# Fitting a nanobody to a helical face of a DUF3572 protein

A helical surface rich in alanine and leucine offers few side chains that can form hydrogen bonds. A binder must cover it closely without crowding it or stranding polar groups away from water. This was the problem posed by the target, a DUF3572 family protein from Ahrensiaceae, possibly a single domain of it.

Target sequence: MTPLSHTAAEALALAGLARLAADDELLLRFCELTGILSNEMREAATQPNFLPGVLDFYLAHEPDLLDWARGDDFPPEHVMAARYALAPEDMAGMQ

Starting nanobody: QVQLQESGGGLVQAGGSLRLSCAASGNPSLGLSVGWYRQAPGKEREFVAAIIWDLATFYADSVKGRFTISRDNAKNTVYLQMNSLKPEDTAVYYCASIDPRYWGQGTQVTVSS

All structures and binding effects described here were predicted, not measured. Numbering runs sequentially along each chain, without an antibody scheme. At each step, a script mutated the incumbent, the best design so far. Mutated residues always belong to the binder, and the residues they touch to the target.

## Step 1: Ile52Met, Ile98Val, Asp99Val

Methionine went in place of Ile52, which lay against Leu17 and Ala18. Valines went in place of Ile98, on Leu14, and Asp99, on Ala15 near the target's like-charged Asp72. The mutations appeared to impair predicted binding severely. No reliable pose emerged, so no mutation could be singled out.

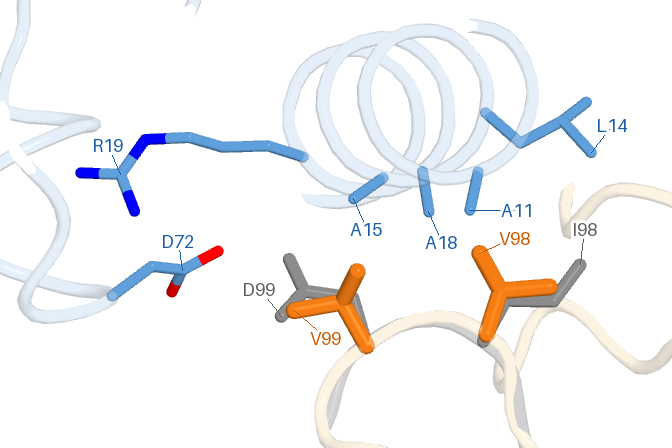
Valines at 98 and 99, overlaid on the incumbent's pose near Leu14, Ala15 and Asp72, with old side chains gray, new ones orange and target residues blue. Throughout, dashed lines are the polar contacts of just the one model drawn; the description keeps to bonds found in a majority of the models.

## Step 2: Leu55Ile, Ala56Asp, Asp99Tyr

Isoleucine went in place of Leu55, aspartate in place of Ala56 and tyrosine in place of Asp99. Leu55 had nestled among Leu17, Ala21, Leu27 and Met41, while Ala56 grazed Leu17, Arg42 and Ala45. In brief, the prediction was much worse. The placement became uncertain; earlier side-chain branching at 55 may have suited that hollow poorly.

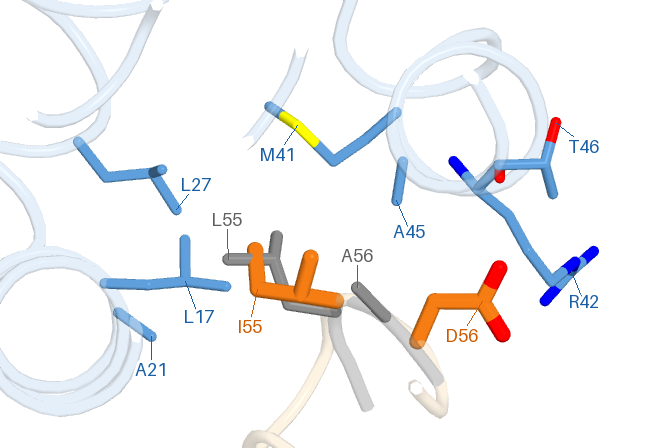
Ile55 and Asp56 near the target's Leu17, Met41 and Arg42.

## Step 3: Ile52Lys, Phe58Trp, Ile98Tyr

Lysine went in place of Ile52, tryptophan in place of Phe58 and tyrosine in place of Ile98. Phe58 had covered Leu14, Leu17, Ala45, Phe50 and Leu51. Introduced into the incumbent, these produced a large predicted loss. The model found no convincing complex, plausibly because charge and extra bulk had entered a close nonpolar interface.

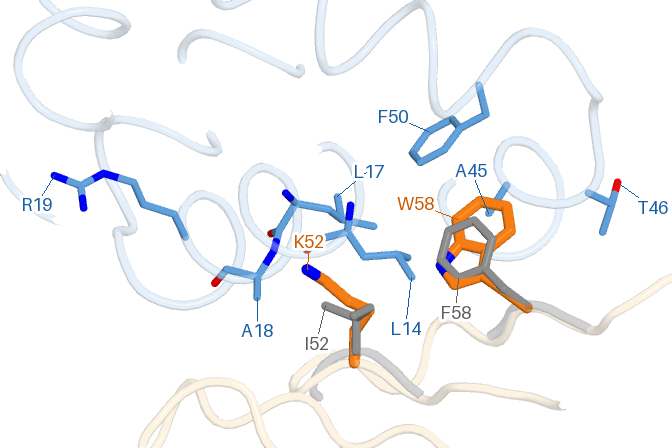
Trp58 and Lys52, overlaid on the incumbent's pose near the target's Leu14, Leu17 and Phe50.

## Step 4: Trp53Ser

Serine went in place of Trp53, which had no consistent target contact. The mutation appeared to improve predicted binding, and the variant became the incumbent.

Ser53 only brushed Ala21, but the binder's Ile52 gained Leu14 and Ile98 gained Ala15 and Ala18, while Leu55 lost Leu17. Removing the large ring may have let the loops settle closer to the helix.

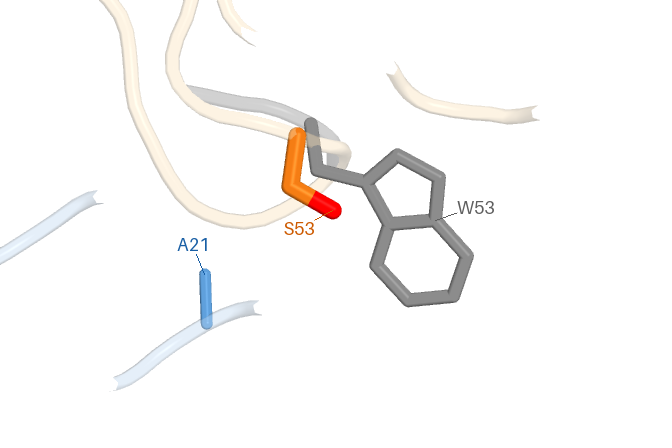
Serine in place of Trp53, beside the target's Ala21.

## Step 5: Ile52Trp, Ser53Leu, Ile98Thr

Tryptophan went in place of Ile52, leucine in place of Ser53 and threonine in place of Ile98. Both isoleucines had rested on Leu14 and Ala18. The computed verdict was far worse. No dependable pose remained, perhaps through crowding at 52 and 53 or added polarity at 98.

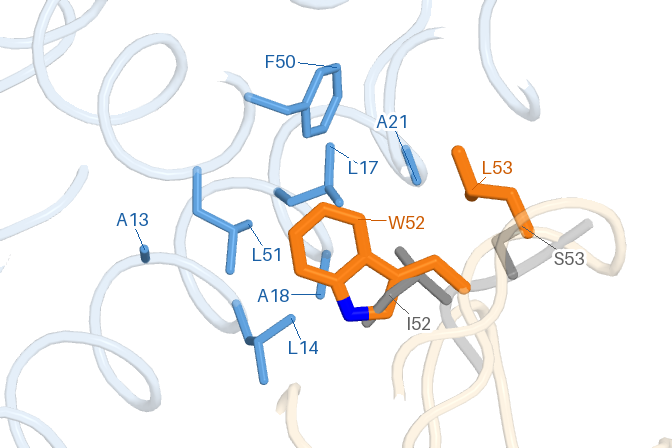
Trp52 and Leu53, overlaid on the incumbent's pose near the target's Leu14, Ala18 and Ala21.

## Step 6: Ser33Ala, Ile52Leu, Leu55Glu

Alanine went in place of Ser33, which grazed Ala18, leucine in place of Ile52, and glutamate in place of Leu55, then on Ala21 and Met41. Together they produced a steep loss in modelled binding. The pose was unresolved, though a carboxylate in a greasy hollow was a likely burden.

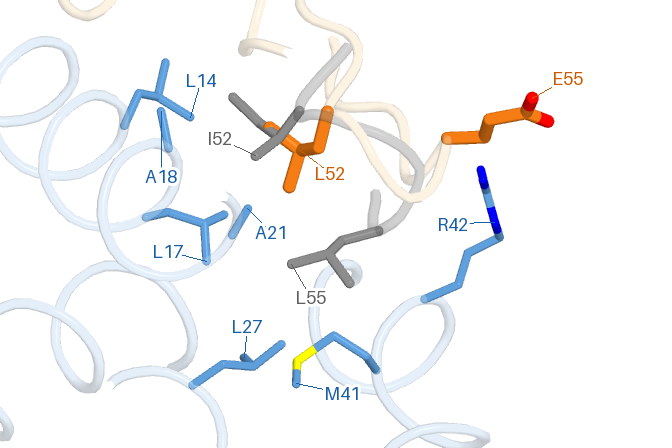
Leu52 and Glu55, overlaid on the incumbent's pose near the target's Leu17, Ala21 and Met41.

## Step 7: Ile52Leu, Leu55Val, Ile98Gln

Leucine went in place of Ile52, valine in place of Leu55 and glutamine in place of Ile98, all at nonpolar contacts. These appeared to weaken predicted binding greatly. Without a trustworthy pose, altered shape at 52 and 55 and the amide at 98 all remained suspects.

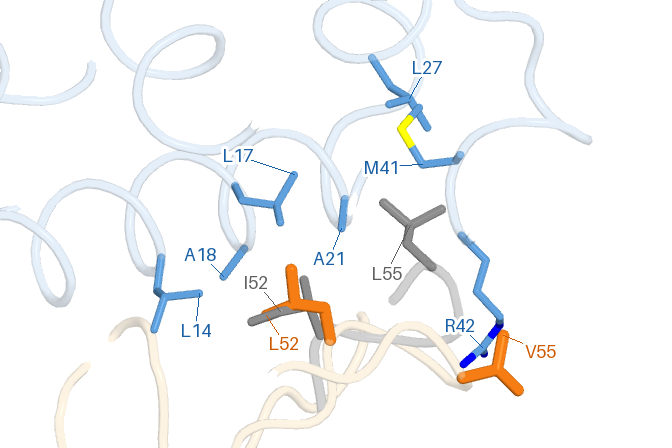
Leu52 and Val55, overlaid on the incumbent's pose near the target's Leu17, Ala18 and Met41.

## Step 8: Ser33Lys, Thr57Ser, Asp99Glu

Lysine went in place of Ser33, beside Ala18, serine in place of the non-contacting Thr57, and glutamate in place of Asp99, near Asp72. The forecast was much worse. The binder could not be placed reliably. Lysine may have lacked room, and glutamate kept a negative charge that Asp72 could repel.

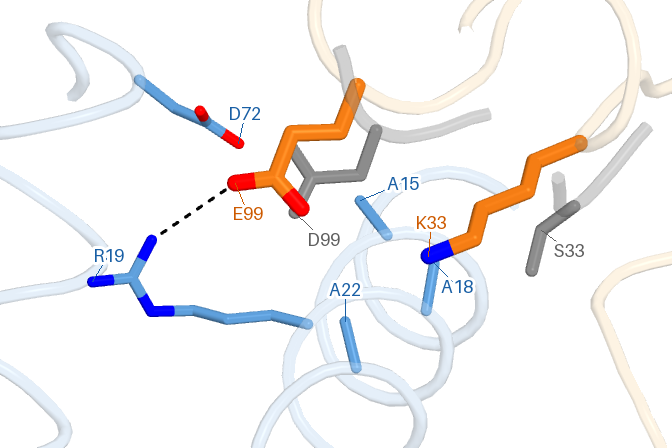
Glu99 and Lys33 near the target's Ala18, Arg19 and Asp72.

## Step 9: Leu30Ile, Phe58Leu, Ile98Val

Isoleucine went in place of the non-contacting Leu30, leucine in place of Phe58, and valine in place of Ile98. The last two positions had both pressed on Leu14. Introduced into the incumbent, the mutations produced a predicted gain and were carried forward.

Leu58 held Leu14, Ala45 and Leu51 but released Leu17 and Phe50. Val98 held Leu14 and Ala15, and Ile30 stayed clear. The binder's framework also engaged: Tyr37 met Thr7, Arg45 made a backbone hydrogen bond to Thr7, and Phe47 met Glu10. Smaller side chains may have allowed this seating, although no mutation was tested alone.

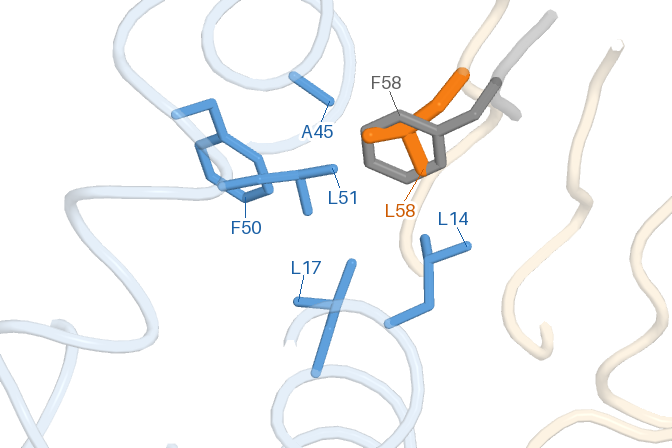
Leucine in place of Phe58, near the target's Leu14, Ala45 and Leu51.

## Step 10: Ser33Gly, Leu58Met, Asp99Glu

Glycine went in place of Ser33, methionine in place of Leu58, and glutamate in place of Asp99, then on Ala15 near Asp72. These appeared to impair predicted binding sharply.

Gly33 lost touch with Ala18. Met58 added Leu17, but Glu99 pressed against Asp72, and the binder's Lys64 lost its hydrogen bond to the target's Thr46 backbone. Repulsion and the lost bond may have outweighed the extra packing.

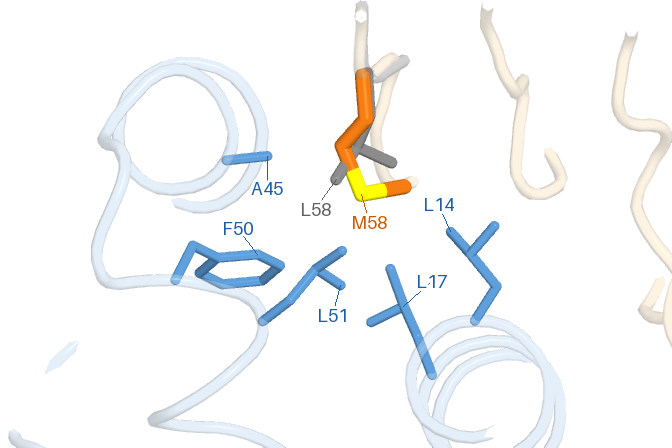
Methionine in place of Leu58, near the target's Leu14, Leu17 and Ala45.

## Step 11: Gly31Ile, Leu32Asp, Arg101Lys

Isoleucine went in place of Gly31, aspartate in place of Leu32 and lysine in place of Arg101. Only Arg101 had touched the target, faintly, at Ala11. In a word, the prediction was better, and this variant became the incumbent.

None of the new residues made steady contact, and Asp99 loosened from Ala15. The contacts did not explain the gain.

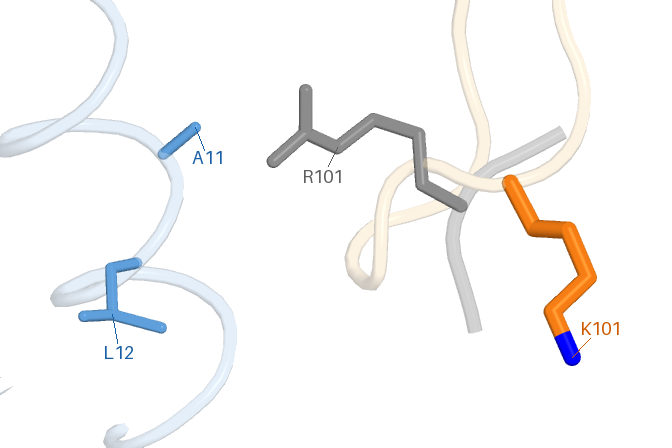
Lysine in place of Arg101, near the target's Ala11 and Leu12.

## Step 12: Ser33Met

Methionine went in place of Ser33, which still skimmed Ala18. Introduced into the incumbent, it produced a large predicted loss. No credible pose survived this lone mutation, suggesting little room for a long side chain there.

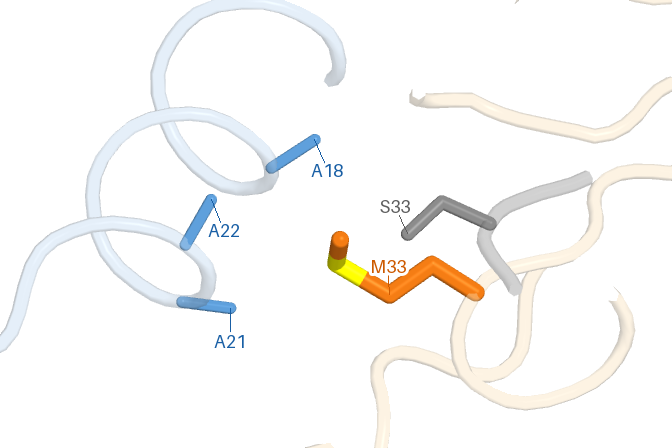
Methionine in place of Ser33, near the target's Ala18, Ala21 and Ala22.

## Step 13: Ile52Tyr, Asp54Gln, Thr57Trp

Tyrosine went in place of Ile52, glutamine in place of Asp54 and tryptophan in place of Thr57. Asp54 had made a backbone hydrogen bond to Arg42, and Thr57 had brushed Ala45. The mutations appeared to damage predicted binding badly. The complex was ill-defined, possibly because the new rings crowded the interface.

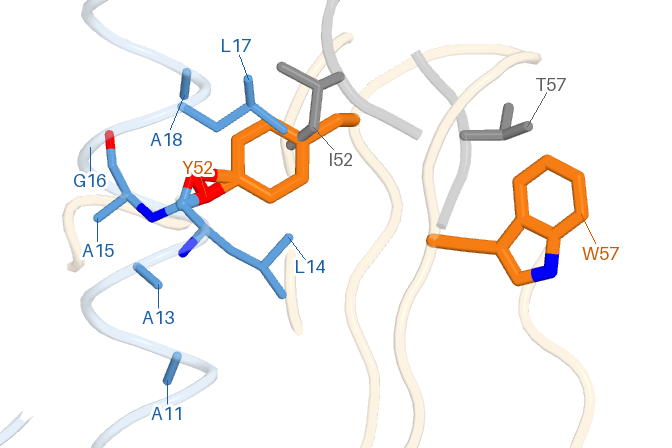
Tyr52 and Trp57 with the target's Leu14, Leu17 and Ala18.

## Step 14: Ala50Asn, Leu55Phe, Val98Ile

Asparagine went in place of Ala50, phenylalanine in place of Leu55 and isoleucine in place of Val98. Ala50 and Val98 had touched Leu14, and Leu55 again filled its original hollow. The computed result was far worse, with no secure pose. Earlier incumbents had accommodated Ile98, so suspicion fell more on the polar Asn50 or bulky Phe55.

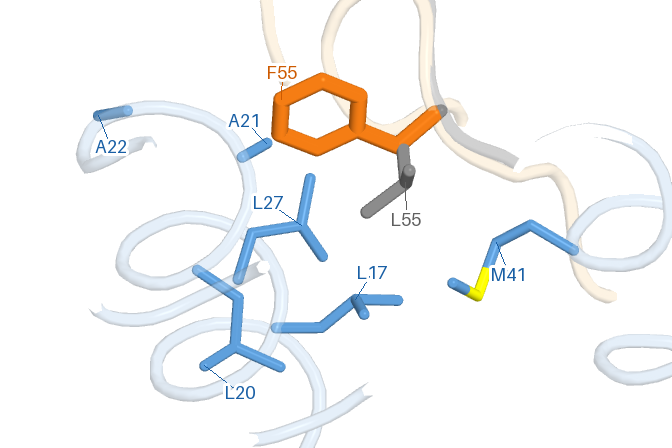
Phe55, overlaid on the incumbent's pose near the target's Leu17, Leu27 and Met41.

## Step 15: Val98Asp

Aspartate went in place of Val98, which sat on Leu14 and Ala18. It produced a heavy loss in predicted binding.

Asp98 touched only Ala15. The binder's Tyr37 gained Ala11, while Leu58 lost Phe50, a contact it had recovered in the incumbent. A carboxylate probably paid to shed water here without replacing valine's nonpolar packing.

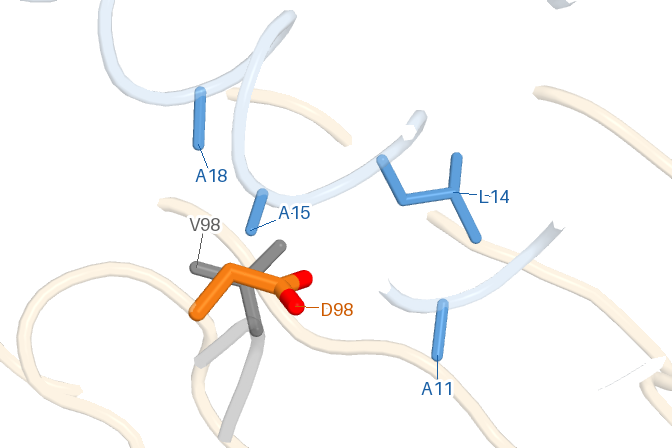
Aspartate in place of Val98, near the target's Leu14, Ala15 and Ala18.

## Step 16: Ile52Val, Asp54Leu, Asp99Val

Valine went in place of Ile52, on Leu14, Leu17 and Ala18, leucine in place of Asp54, bonded to Arg42, and valine in place of Asp99, now barely reaching Ala15. These appeared to impair predicted binding, though less drastically than earlier losses.

Val99 settled on Ala15, but Val52 lost Leu14 and Leu54 lost the hydrogen bond. Either loss could have contributed.

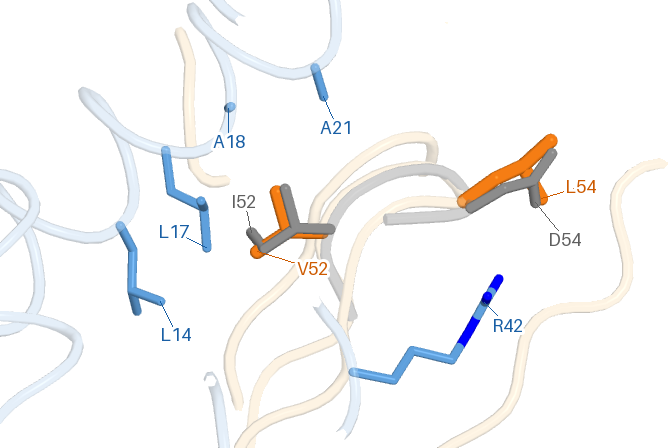
Val52 and Leu54 near the target's Leu14, Leu17 and Arg42.

## Step 17: Thr57Arg, Leu58Phe, Asp99Glu

Arginine went in place of Thr57, beside Ala45, phenylalanine in place of Leu58, on Leu14, Ala45, Phe50 and Leu51, and glutamate in place of Asp99. Summed up, the prediction was much worse.

Phe58 added Leu17, but Arg57 approached the target's Arg42, Glu99 met Asp72, and Lys64 again lost its bond to Thr46. Like charges probably contributed to the decline.

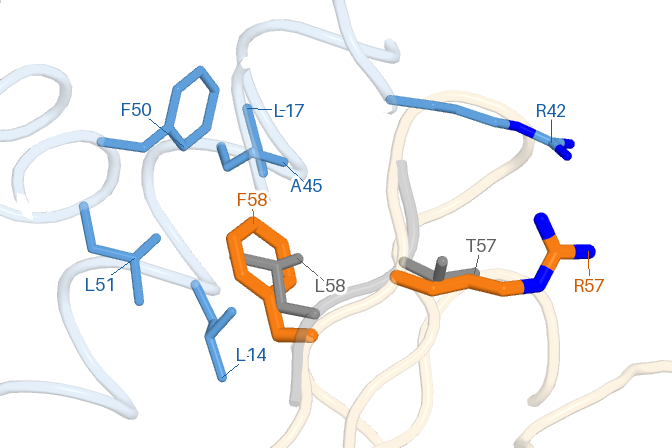
Phe58 and Arg57 near the target's Leu17, Arg42 and Phe50.

## The resulting design

The best design came from step 11 and combined the mutations of steps 4, 9 and 11. It was predicted to bind far better than the start, with a confidently modelled interface.

Final nanobody: QVQLQESGGGLVQAGGSLRLSCAASGNPSIIDSVGWYRQAPGKEREFVAAIISDLATLYADSVKGRFTISRDNAKNTVYLQMNSLKPEDTAVYYCASVDPKYWGQGTQVTVSS

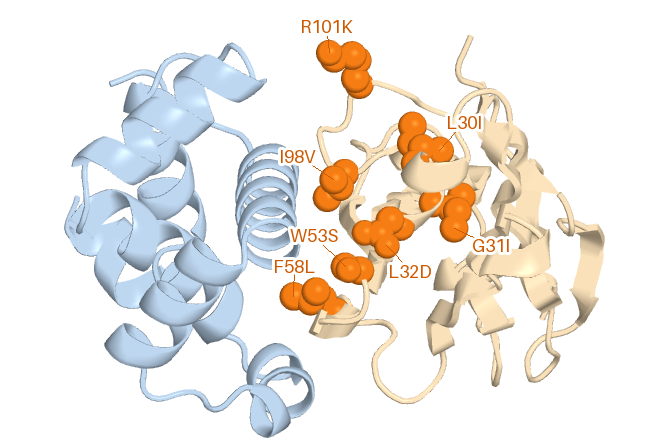
The final complex, with the target pale blue, the binder pale orange and side chains differing from the start as orange spheres.

## What this target wants

The predictions favored compact nonpolar side chains around the target's Leu14, supplied by the binder's Ala50, Ile52, Leu58 and Val98, with Leu55 filling the hollow by Leu27 and Met41. Framework Tyr37 and Phe47 extended the packing. Hydrogen bonds linked the binder's Arg45, Asp54 and Lys64 to the target's Thr7, Arg42 and Thr46, respectively.

Single mutations gave the clearest guidance, favoring serine over tryptophan at 53, serine over methionine at 33, and valine over aspartate at 98. Combined mutations suggested, less firmly, keeping Ile52 and Leu55, and avoiding extra bulk or polarity in the central patch and like charges reaching toward the target's Arg42 or Asp72.